# Editing a nanobody against demethylmenaquinone methyltransferase, trial by trial

Target, demethylmenaquinone methyltransferase from Nitrospirota (possibly a single domain of it): MVRAERSPIHDQPEEAAKAVSTWSGQAREQAVQRMFTAIAGVYDLNNTLLSFGLHHHWKRLTASYVPTVTNGRALDIGAGTADLALLIEPKMGREGHVIASDLNHAMLAEGLRKVTGRGLRDRITCLQANAEQLGFPDETFHAVTTGFCMRNVGNLTQAFTEIRRVLRPGGRFVCLEFSRPAYGWLRGLYDWYSFRLLPWIGTKVARDRTGVYEYLPASIRTFPDQERLATLLREAGFSRVEYRNLTGGIVAIHVATK
Starting nanobody, numbered sequentially along the chain: QVQLQESGGGLVQAGGSLRLSCAASGRTFNIAYMGWFRQAPGKEREFVATILWVFGETYYTDSVKGRFTISRDNAKNTVYLQMNSLKPDDTAVYYCAAPGFATRRITPPEVYDYWGQGTQVTVSS

Folding the sequences together gives this model.
């Protein structure tokens, strides 16, 4: 049995990133899934804190890079509460369809409640899927989106290979993820907030036992920066990769064309 | 967990028709495909037909193409197998199956994690 080791998260960002990076691929995925199962009902709150409340705006911008197509098929990976899936659904046309996928069952249950409450069960399907082994045929989708989930994937290169495989030629992968702030002062301020204030809130105010307030900031530091992520996407075989910094580079949108 | 319940089997004369039903309940998020397999006495379980739940695409083994039709009713979470022009060779226990996880391959039985109890179809000559 492989058990993820929970390491203390240091208040020095590079030391915290090194601690998180010692987790193995499958063990990391299992530990992350247990954490997200425990917090599925409050997951959006943590993203709101890390984003200073801007994540809904960033998701709308991300959806704007998804092409509008007639009878389109789209896949949202790590859909969570289905926010991106809801935003891209109109772009797939009257007869189009969106699959909102996640590995975590508790996240899917939240997404399904939102989809059902919007009357969109015939347009959006919530389905369990692993980004590293997508259970769809080659060239199924016009677009694939992710929002704040790729930093949690165990084998990022394999996930990009699978995403490219399921895209039609000329299809787009649009990835919204926390990245590296462009300015030194902003990096310092965000590091203080992420690695000191948020963990303090988690332990002292929320009395968190899951480690989520420590894990999520640290997972951002282990994730490739804007240029490294673009390089990984090109190495996976995408023909065009561009990115846009948002909020000074705290997040970035990568658009990769097959 | 997904629970699958077959119904509609029975005895029929060659050339006749039967309609099998498979109702799914429980955590239906896992149902990317639903399909039918059959097992004749002394033989291995073989693929008959499957339907992609999301897009409605259908796949059939060659021996049943044109005779069998798989369909779904989303409101009832139910998949049907309409079997026409039945032959004695179609005699088998028919199983409904669903994978626990979305997968590219749809014909090997090992990719399906949830199985019904089976329903007997007997075609008399």
């Amino acid at each position: 049995m492989v058990r993820a080791e929970r390491s203390p998260i240091h208040d020095q960002p590079e030391e915290a990133a090194k601690a998180v990076s010692t987790w193995s691929g499958q063990a990391r995925e299992q530990a992350v899934q247990r954490m997200f199962t425990a917090i599925a009902g409050v997951y959006d709150l943590n993203n709101t804190l890390l984003s200073f409340g801007l994540h809904h705006h960033w998701k709308r911008l991300t959806a704007s890079y998804v092409p509008t197509v007639t009878n389109g098929r789209a896949l949202d990976i790590g859909a969570g509460t289905a926010d991106l899936a809801l935003l891209i659904e109109p772009k797939m046309g009257r007869e189009g369809h969106v699959i909102a996928s996640d590995l975590n069952h508790a996240m899917l249950a939240e997404g399904l409640r939102k989809v059902t409450g919007r009357g969109l069960r015939d347009r959006i399907t919530c389905l369990q899927a692993n980004a590293e082994q997508l259970g769809f045929p080659d060239e199924t989708f016009h677009a694939v989106t992710t929002g704040f989930c790729m930093r949690n994937v165990g084998n990022l290169t394999q996930a990009f290979t699978e995403i490219r495989r399921v895209l039609r030629p000329g299809g787009r992968f649009v990835c919204l993820e926390f990245s590296r702030p462009a300015y030194g002062w902003l990096r310092g301020l965000y590091d203080w907030y992420s690695f000191r204030l948020l963990p303090w809130i988690g332990t002292k105010v929320a009395r968190d036992r899951t480690g989520v307030y420590e894990y999520l900031p640290a997972s951002i530091r282990t994730f490739p920066d804007q240029e490294r992520l673009a390089t990984l996407l090109r190495e996976a075989g995408f023909s065009r990769v561009e990115y846009r910094n948002l909020t000074g580079g705290i997040v970035a949108i990568h658009v990769a064309t097959k | 967990q997904v629970q699958l319940q077959e119904s509609g089997g029975g005895l029929v004369q060659a050339g006749g028709s039967l309609r099998l039903s498979c109702a799914a309940s429980g955590r239906t998020f896992n149902i990317a495909y639903m399909g039918w397999f059959r097992q004749a006495p002394g033989k291995e379980r073989e693929f008959v037909a499957t339907i992609l739940w999301v897009f409605g695409e259908t796949y059939y083994t060659d021996s049943v193409k044109g005779r069998f039709t798989i369909s779904r009713d989303n409101a009832k979470n139910t998949v049907y197998l309409q079997m026409n022009s039945l032959k004695p060779d179609d005699t088998a226990v028919y199983y409904c199956a669903a994978p626990g996880f979305a997968t590219r391959r749809i014909t090997p039985p090992e990719v399906y994690d949830y199985w019904g109890q089976g329903t007997q179809v007997t075609v008399s000559s």

The structures described here, and every gain, loss or null result, are computational estimates; none has been measured.

1. The first trial takes the starting design as the parent and changes two neighbouring CDR3 residues, T103Y/R104D. Applied to this binder, the pair is predicted to yield a looser binder of the target. In the parent, the binder's T103 makes only slight contact with the target's G135. R104 does much more: it lies against F136 and R165 and forms a salt bridge with D138, although R165 places a second positive charge close by. The variant's predicted complex is too uncertain to show what Y103 and D104 do. A likely reason for the loss is charge, since an aspartate at 104 would face the target's D138 with a like charge where the arginine had an opposite one. The edits came together, so the share due to T103Y is unknown. The starting design remains the parent.

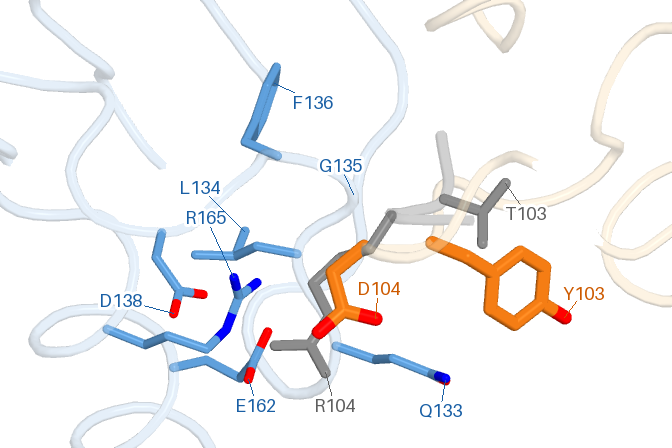
Close-up of T103Y/R104D, with the old side chains in gray, the new ones in orange and the target's Q133, L134, G135, F136, D138, E162 and R165 in blue. Here and below, any dashes link polar atoms that lie close in one sampled model; the description keeps to bonds found in a majority of the models.

2. The next trial makes one CDR1 edit to the same parent, I31L. For binding to the target, I31L is predicted to be inconsequential. The binder's I31 sits at the margin of the interface, where it just reaches the target's L127, and L31 does the same. Isoleucine and leucine are equally greasy and nearly equal in size, so exchanging them at a lightly used contact probably changes little. The parent is unchanged.

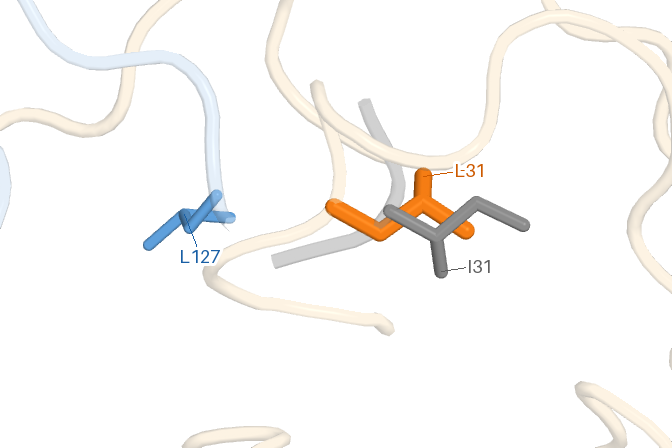
Close-up of I31L, with the target's L127 drawn.

3. This trial joins a CDR1 edit to a CDR3 edit, R27H/F101M. Entry for the R27H/F101M variant of this binder. Predicted verdict: improved binder. In the parent, the binder's R27 touches the target's H105 only lightly, and H27 holds no lasting contact in the new model. F101 lies against L103, Q128 and A129 of the target; M101 keeps Q128 and A129 but lets go of L103. Elsewhere, the binder's L52 now rests on P137, while A102 loses its contact with G135. Methionine is nonpolar like phenylalanine but more flexible, which may let it settle well on this surface. Even so, the contact count at 101 does not grow, and the trial cannot say which edit brings the gain. Both are carried forward, and the parent now has H27 and M101.

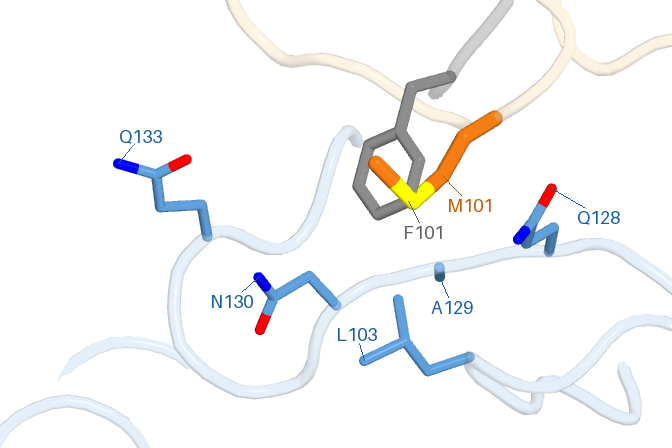
Close-up of F101M, with the target's L103, Q128, A129, N130 and Q133 drawn.

4. Here the new parent takes a single CDR1 edit, F29D. The predicted affinity conferred by F29D trails that of the parent. The binder's F29 is buried among the target's H105, L108, A109, L112 and C126, a largely greasy patch built mostly from helix residues. No dependable placement emerges for D29. The probable cause is polarity: a charged aspartate gives up water to enter such a patch and offers little greasy surface in return. The parent keeps F29.

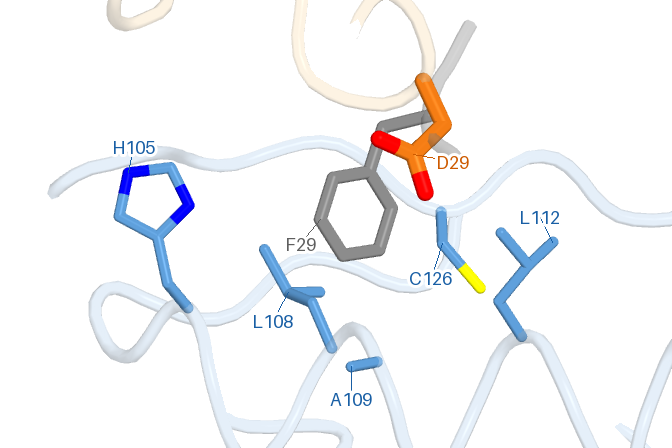
Close-up of F29D, with the target's H105, L108, A109, L112 and C126 drawn.

5. The edit now moves to CDR3, with T103F. Once T103F is in the sequence, affinity is predicted to be lower. The binder's T103 has only a light contact with the target's G135, and the model does not settle on a position for F103. A large aromatic ring may simply be too bulky for a spot where a small side chain grazes a glycine. Because this edit stands alone, it shows that an aromatic residue at 103 is predicted to be unfavorable in this parent. T103 stays.

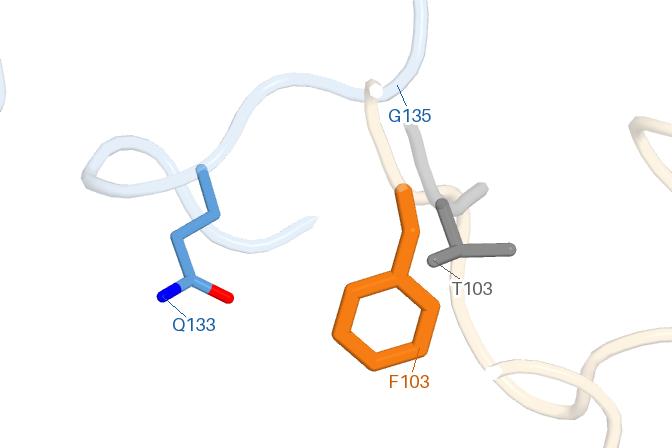
Close-up of T103F, with the target's Q133 and G135 drawn.

6. This trial changes the neighbouring part of CDR3, with M101R. Applied to this binder, M101R is predicted to yield a looser binder of the target. The binder's M101 rests against the target's Q128 and A129, and the variant gives no trustworthy view of R101. Arginine is about as long and flexible as methionine but carries a positive charge, so the charge is the likelier problem: neither Q128 nor A129 offers a negative partner. M101 is retained.

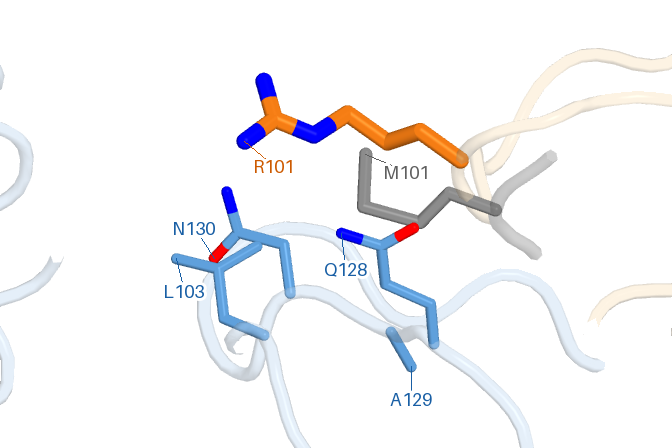
Close-up of M101R, with the variant laid onto the earlier design's pose and the target's L103, Q128, A129 and N130 drawn.

7. The same position is edited again in the same parent, this time as M101G. For binding to the target, M101G is predicted to be harmful. The contacts at stake are again those of the binder's M101 with Q128 and A129 of the target, and the variant's complex is again poorly defined. Glycine has no side chain with which to cover these residues, and it may also loosen the loop. The parent still carries M101.

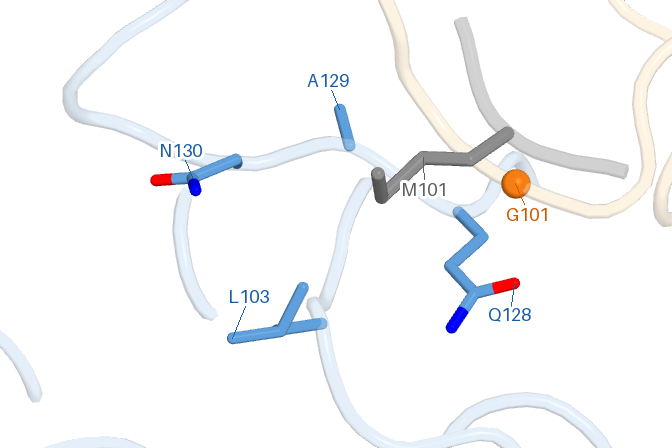
Close-up of M101G, with the variant laid onto the earlier design's pose and the target's L103, Q128, A129 and N130 drawn.

8. The run returns to CDR1 with F29S. Entry for the F29S variant of this binder. Predicted verdict: impaired binder. As before, the binder's F29 fills the patch formed by the target's H105, L108, A109, L112 and C126, and the model cannot place S29 with confidence. Serine is uncharged, so charge alone does not account for the losses at 29. It is, however, small and polar, and probably leaves much of the greasy patch uncovered. F29 remains in the parent.

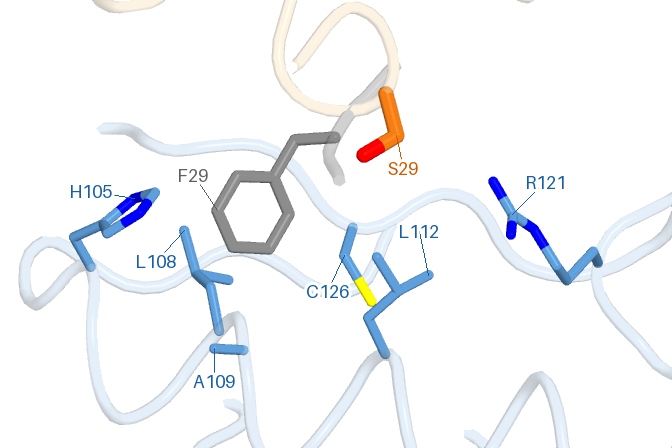
Close-up of F29S, with the target's H105, L108, A109, L112, R121 and C126 drawn.

9. I31L is tried again, now in the parent that has H27 and M101. The predicted affinity conferred by I31L exceeds that of the parent. The binder's I31 grazes the target's L127, and L31 has no lasting contact at all. The changes lie elsewhere: N30 gains a backbone-to-backbone hydrogen bond with C126, and A102 regains G135, while F29 loses L112 and R104 loses a salt bridge with E162. These mixed shifts do not clearly explain the gain, and the same edit was neutral in the starting design, so its value seems to depend on its surroundings. L31 is carried forward.

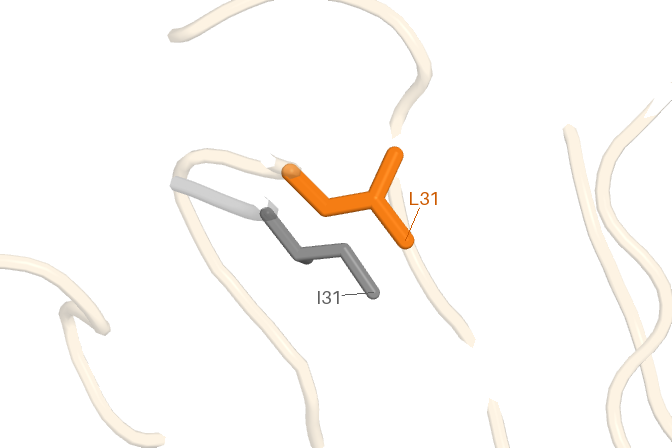
Close-up of I31L, where no target residue is close enough to be drawn.

10. The updated parent now receives F29D. Once F29D is in the sequence, affinity is predicted to be lower. This time the model does place the new side chain. The parent's F29 covers the target's H105, L108 and A109; D29 instead touches L112 and forms a salt bridge with R121. N30 gains a hydrogen bond to H105 but loses its contact with T125 and its backbone bond with C126, and A102 again leaves G135. The new salt bridge probably does not repay the lost greasy contact. The parent is kept as it was.

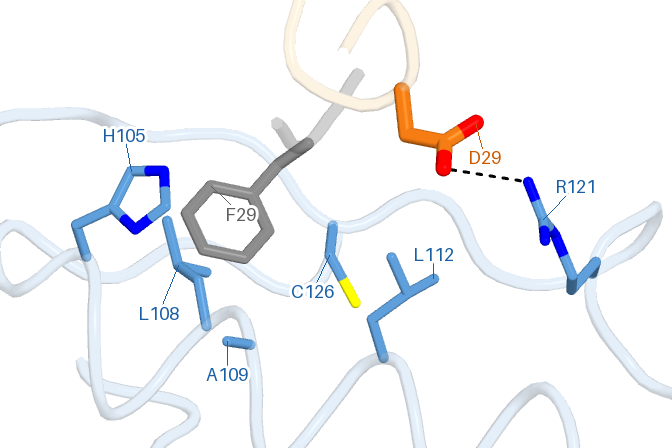
Close-up of F29D, with the target's H105, L108, A109, L112, R121 and C126 drawn.

11. The next edit falls in CDR2, W53R. Applied to this binder, W53R is predicted to yield a much tighter binder of the target. Neither the binder's W53 nor its replacement, R53, holds a lasting contact with the target. The differences appear in CDR1: F29 adds L112 and a backbone-to-backbone hydrogen bond with Q128, and N30 hydrogen-bonds to Q128 while giving up T125 and its backbone bond with C126. These gains accompany the improvement, but nothing in the contacts shows how residue 53 would cause them, so the size of the effect remains unexplained. R53 joins the parent.

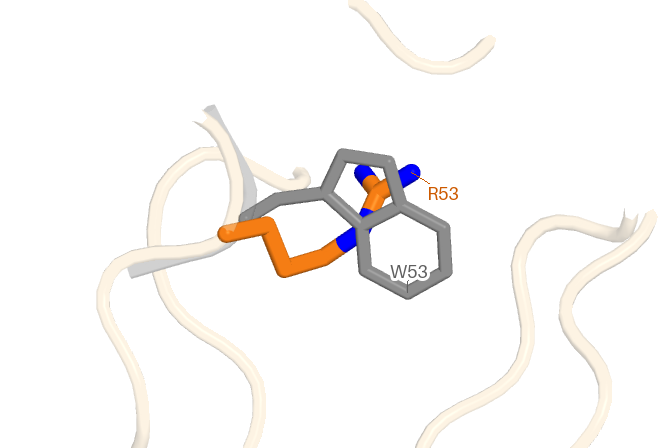
Close-up of W53R, where no target residue is close enough to be drawn.

12. Two CDR3 edits are made together, M101R/R104S. For binding to the target, M101R/R104S is predicted to be severely harmful. In this parent the binder's M101 reaches L103, Q128, A129 and N130 of the target, whereas R101 keeps only Q128. R104 touches G135 and R165 and pairs with D138; S104 merely brushes G135. Hydrogen bonds from N30 to Q128 and from Y33 to the backbone of G135 disappear too. Uncharged serine cannot replace the salt bridge, which probably contributes to the loss. M101R alone was also unfavorable in an earlier parent, but the two shares cannot be separated here. The parent stays the same.

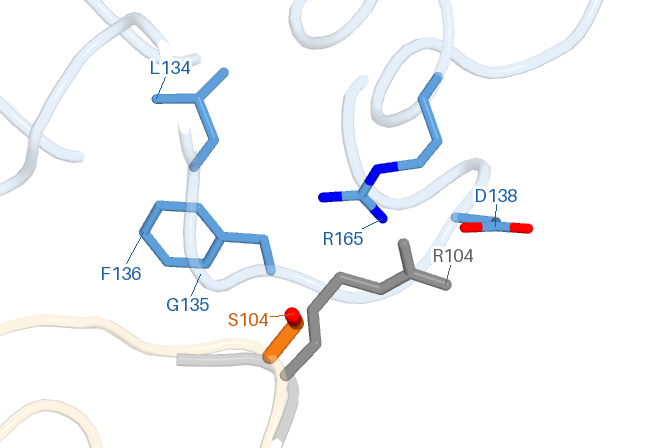
Close-up of R104S, with the target's L134, G135, F136, D138 and R165 drawn.

13. This trial pairs two CDR1 edits, H27R/F29D. Entry for the H27R/F29D variant of this binder. Predicted verdict: impaired binder. The binder's H27 lies against the target's H105; R27 stays there and adds a hydrogen bond to it. F29 gives up H105, L108, A109, C126 and its backbone bond with Q128, and D29 has L112 and a salt bridge with R121 in their place. N30 also loses Q128. The lost greasy contact at 29 is the likelier cause, in keeping with F29D alone, though the effect of H27R is not isolated. Neither edit is adopted.

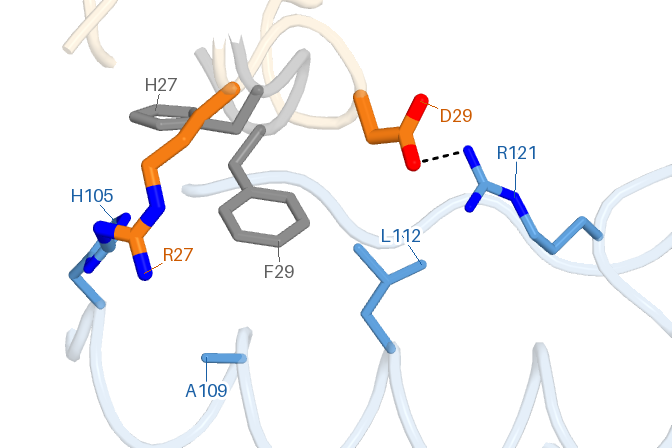
Close-up of H27R/F29D, with the old binder laid onto the new pose and the target's H105, A109, L112 and R121 drawn.

14. Here one CDR1 edit and one CDR3 edit are combined, F29D/G100N. The predicted affinity conferred by F29D/G100N trails that of the parent. D29 again exchanges the wide greasy contact of F29 for the target's L112 and a salt bridge with R121. The binder's G100 and its replacement, N100, both make only slight contact with Q128. R104 shifts from G135 and D138 to Q133 and a salt bridge with E162, and N30 loses Q128. Poor burial of an acid at 29 probably matters here as well, but the part played by G100N is unknown. The parent is unchanged.

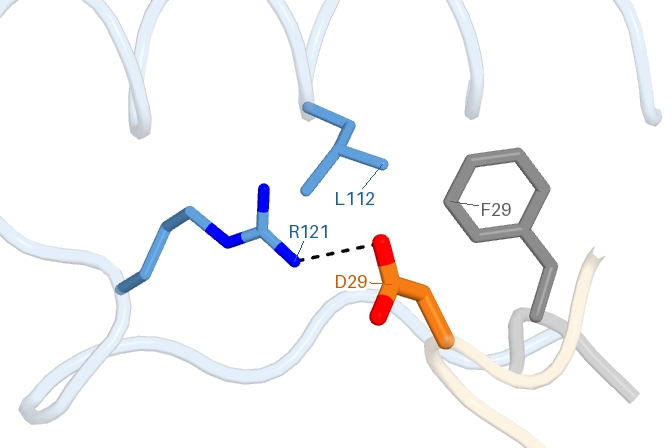
Close-up of F29D, with the old binder laid onto the new pose and the target's L112 and R121 drawn.

The best design of the run is therefore the parent that emerged from trial 11, which carries R27H, I31L, W53R and F101M. It is predicted to bind far better than the starting design, and its modelled interface is confident.

Final design: QVQLQESGGGLVQAGGSLRLSCAASGHTFNLAYMGWFRQAPGKEREFVATILRVFGETYYTDSVKGRFTISRDNAKNTVYLQMNSLKPDDTAVYYCAAPGMATRRITPPEVYDYWGQGTQVTVSS

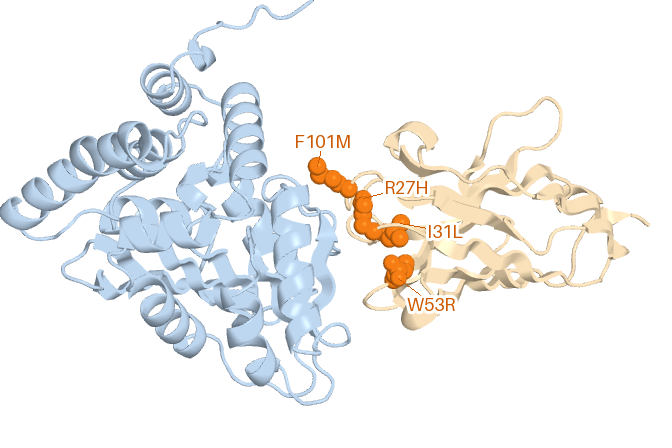
The whole final complex, with the target in pale blue, the binder in pale orange and the side chains that differ from the start as orange spheres.

What the predictions favor at this target begins with a large greasy side chain at 29, set among H105, L108, A109, L112 and C126. Aspartate and serine there each did worse alone, and a salt bridge with R121 did not rescue the aspartate. Position 101 favors a flexible, nonpolar residue against L103, Q128, A129 and N130; arginine and glycine each did worse, while methionine's edge over phenylalanine is unproven because R27H came with it. Position 104 appears to want a positive charge facing D138, but both replacements arrived with other edits. Position 103 is best left small, since phenylalanine there was unfavorable. Leucine at 31 is neutral or helpful depending on the parent, and arginine at 53 is strongly favored for reasons the contacts do not reveal. Y33, V54 and F55 also contribute to the final interface, through a hydrogen bond to the backbone of G135 and greasy contacts around I99, but no trial tested them. Above all, the predictions advise against putting an acid into the greasy patch or stripping the side chain from 101.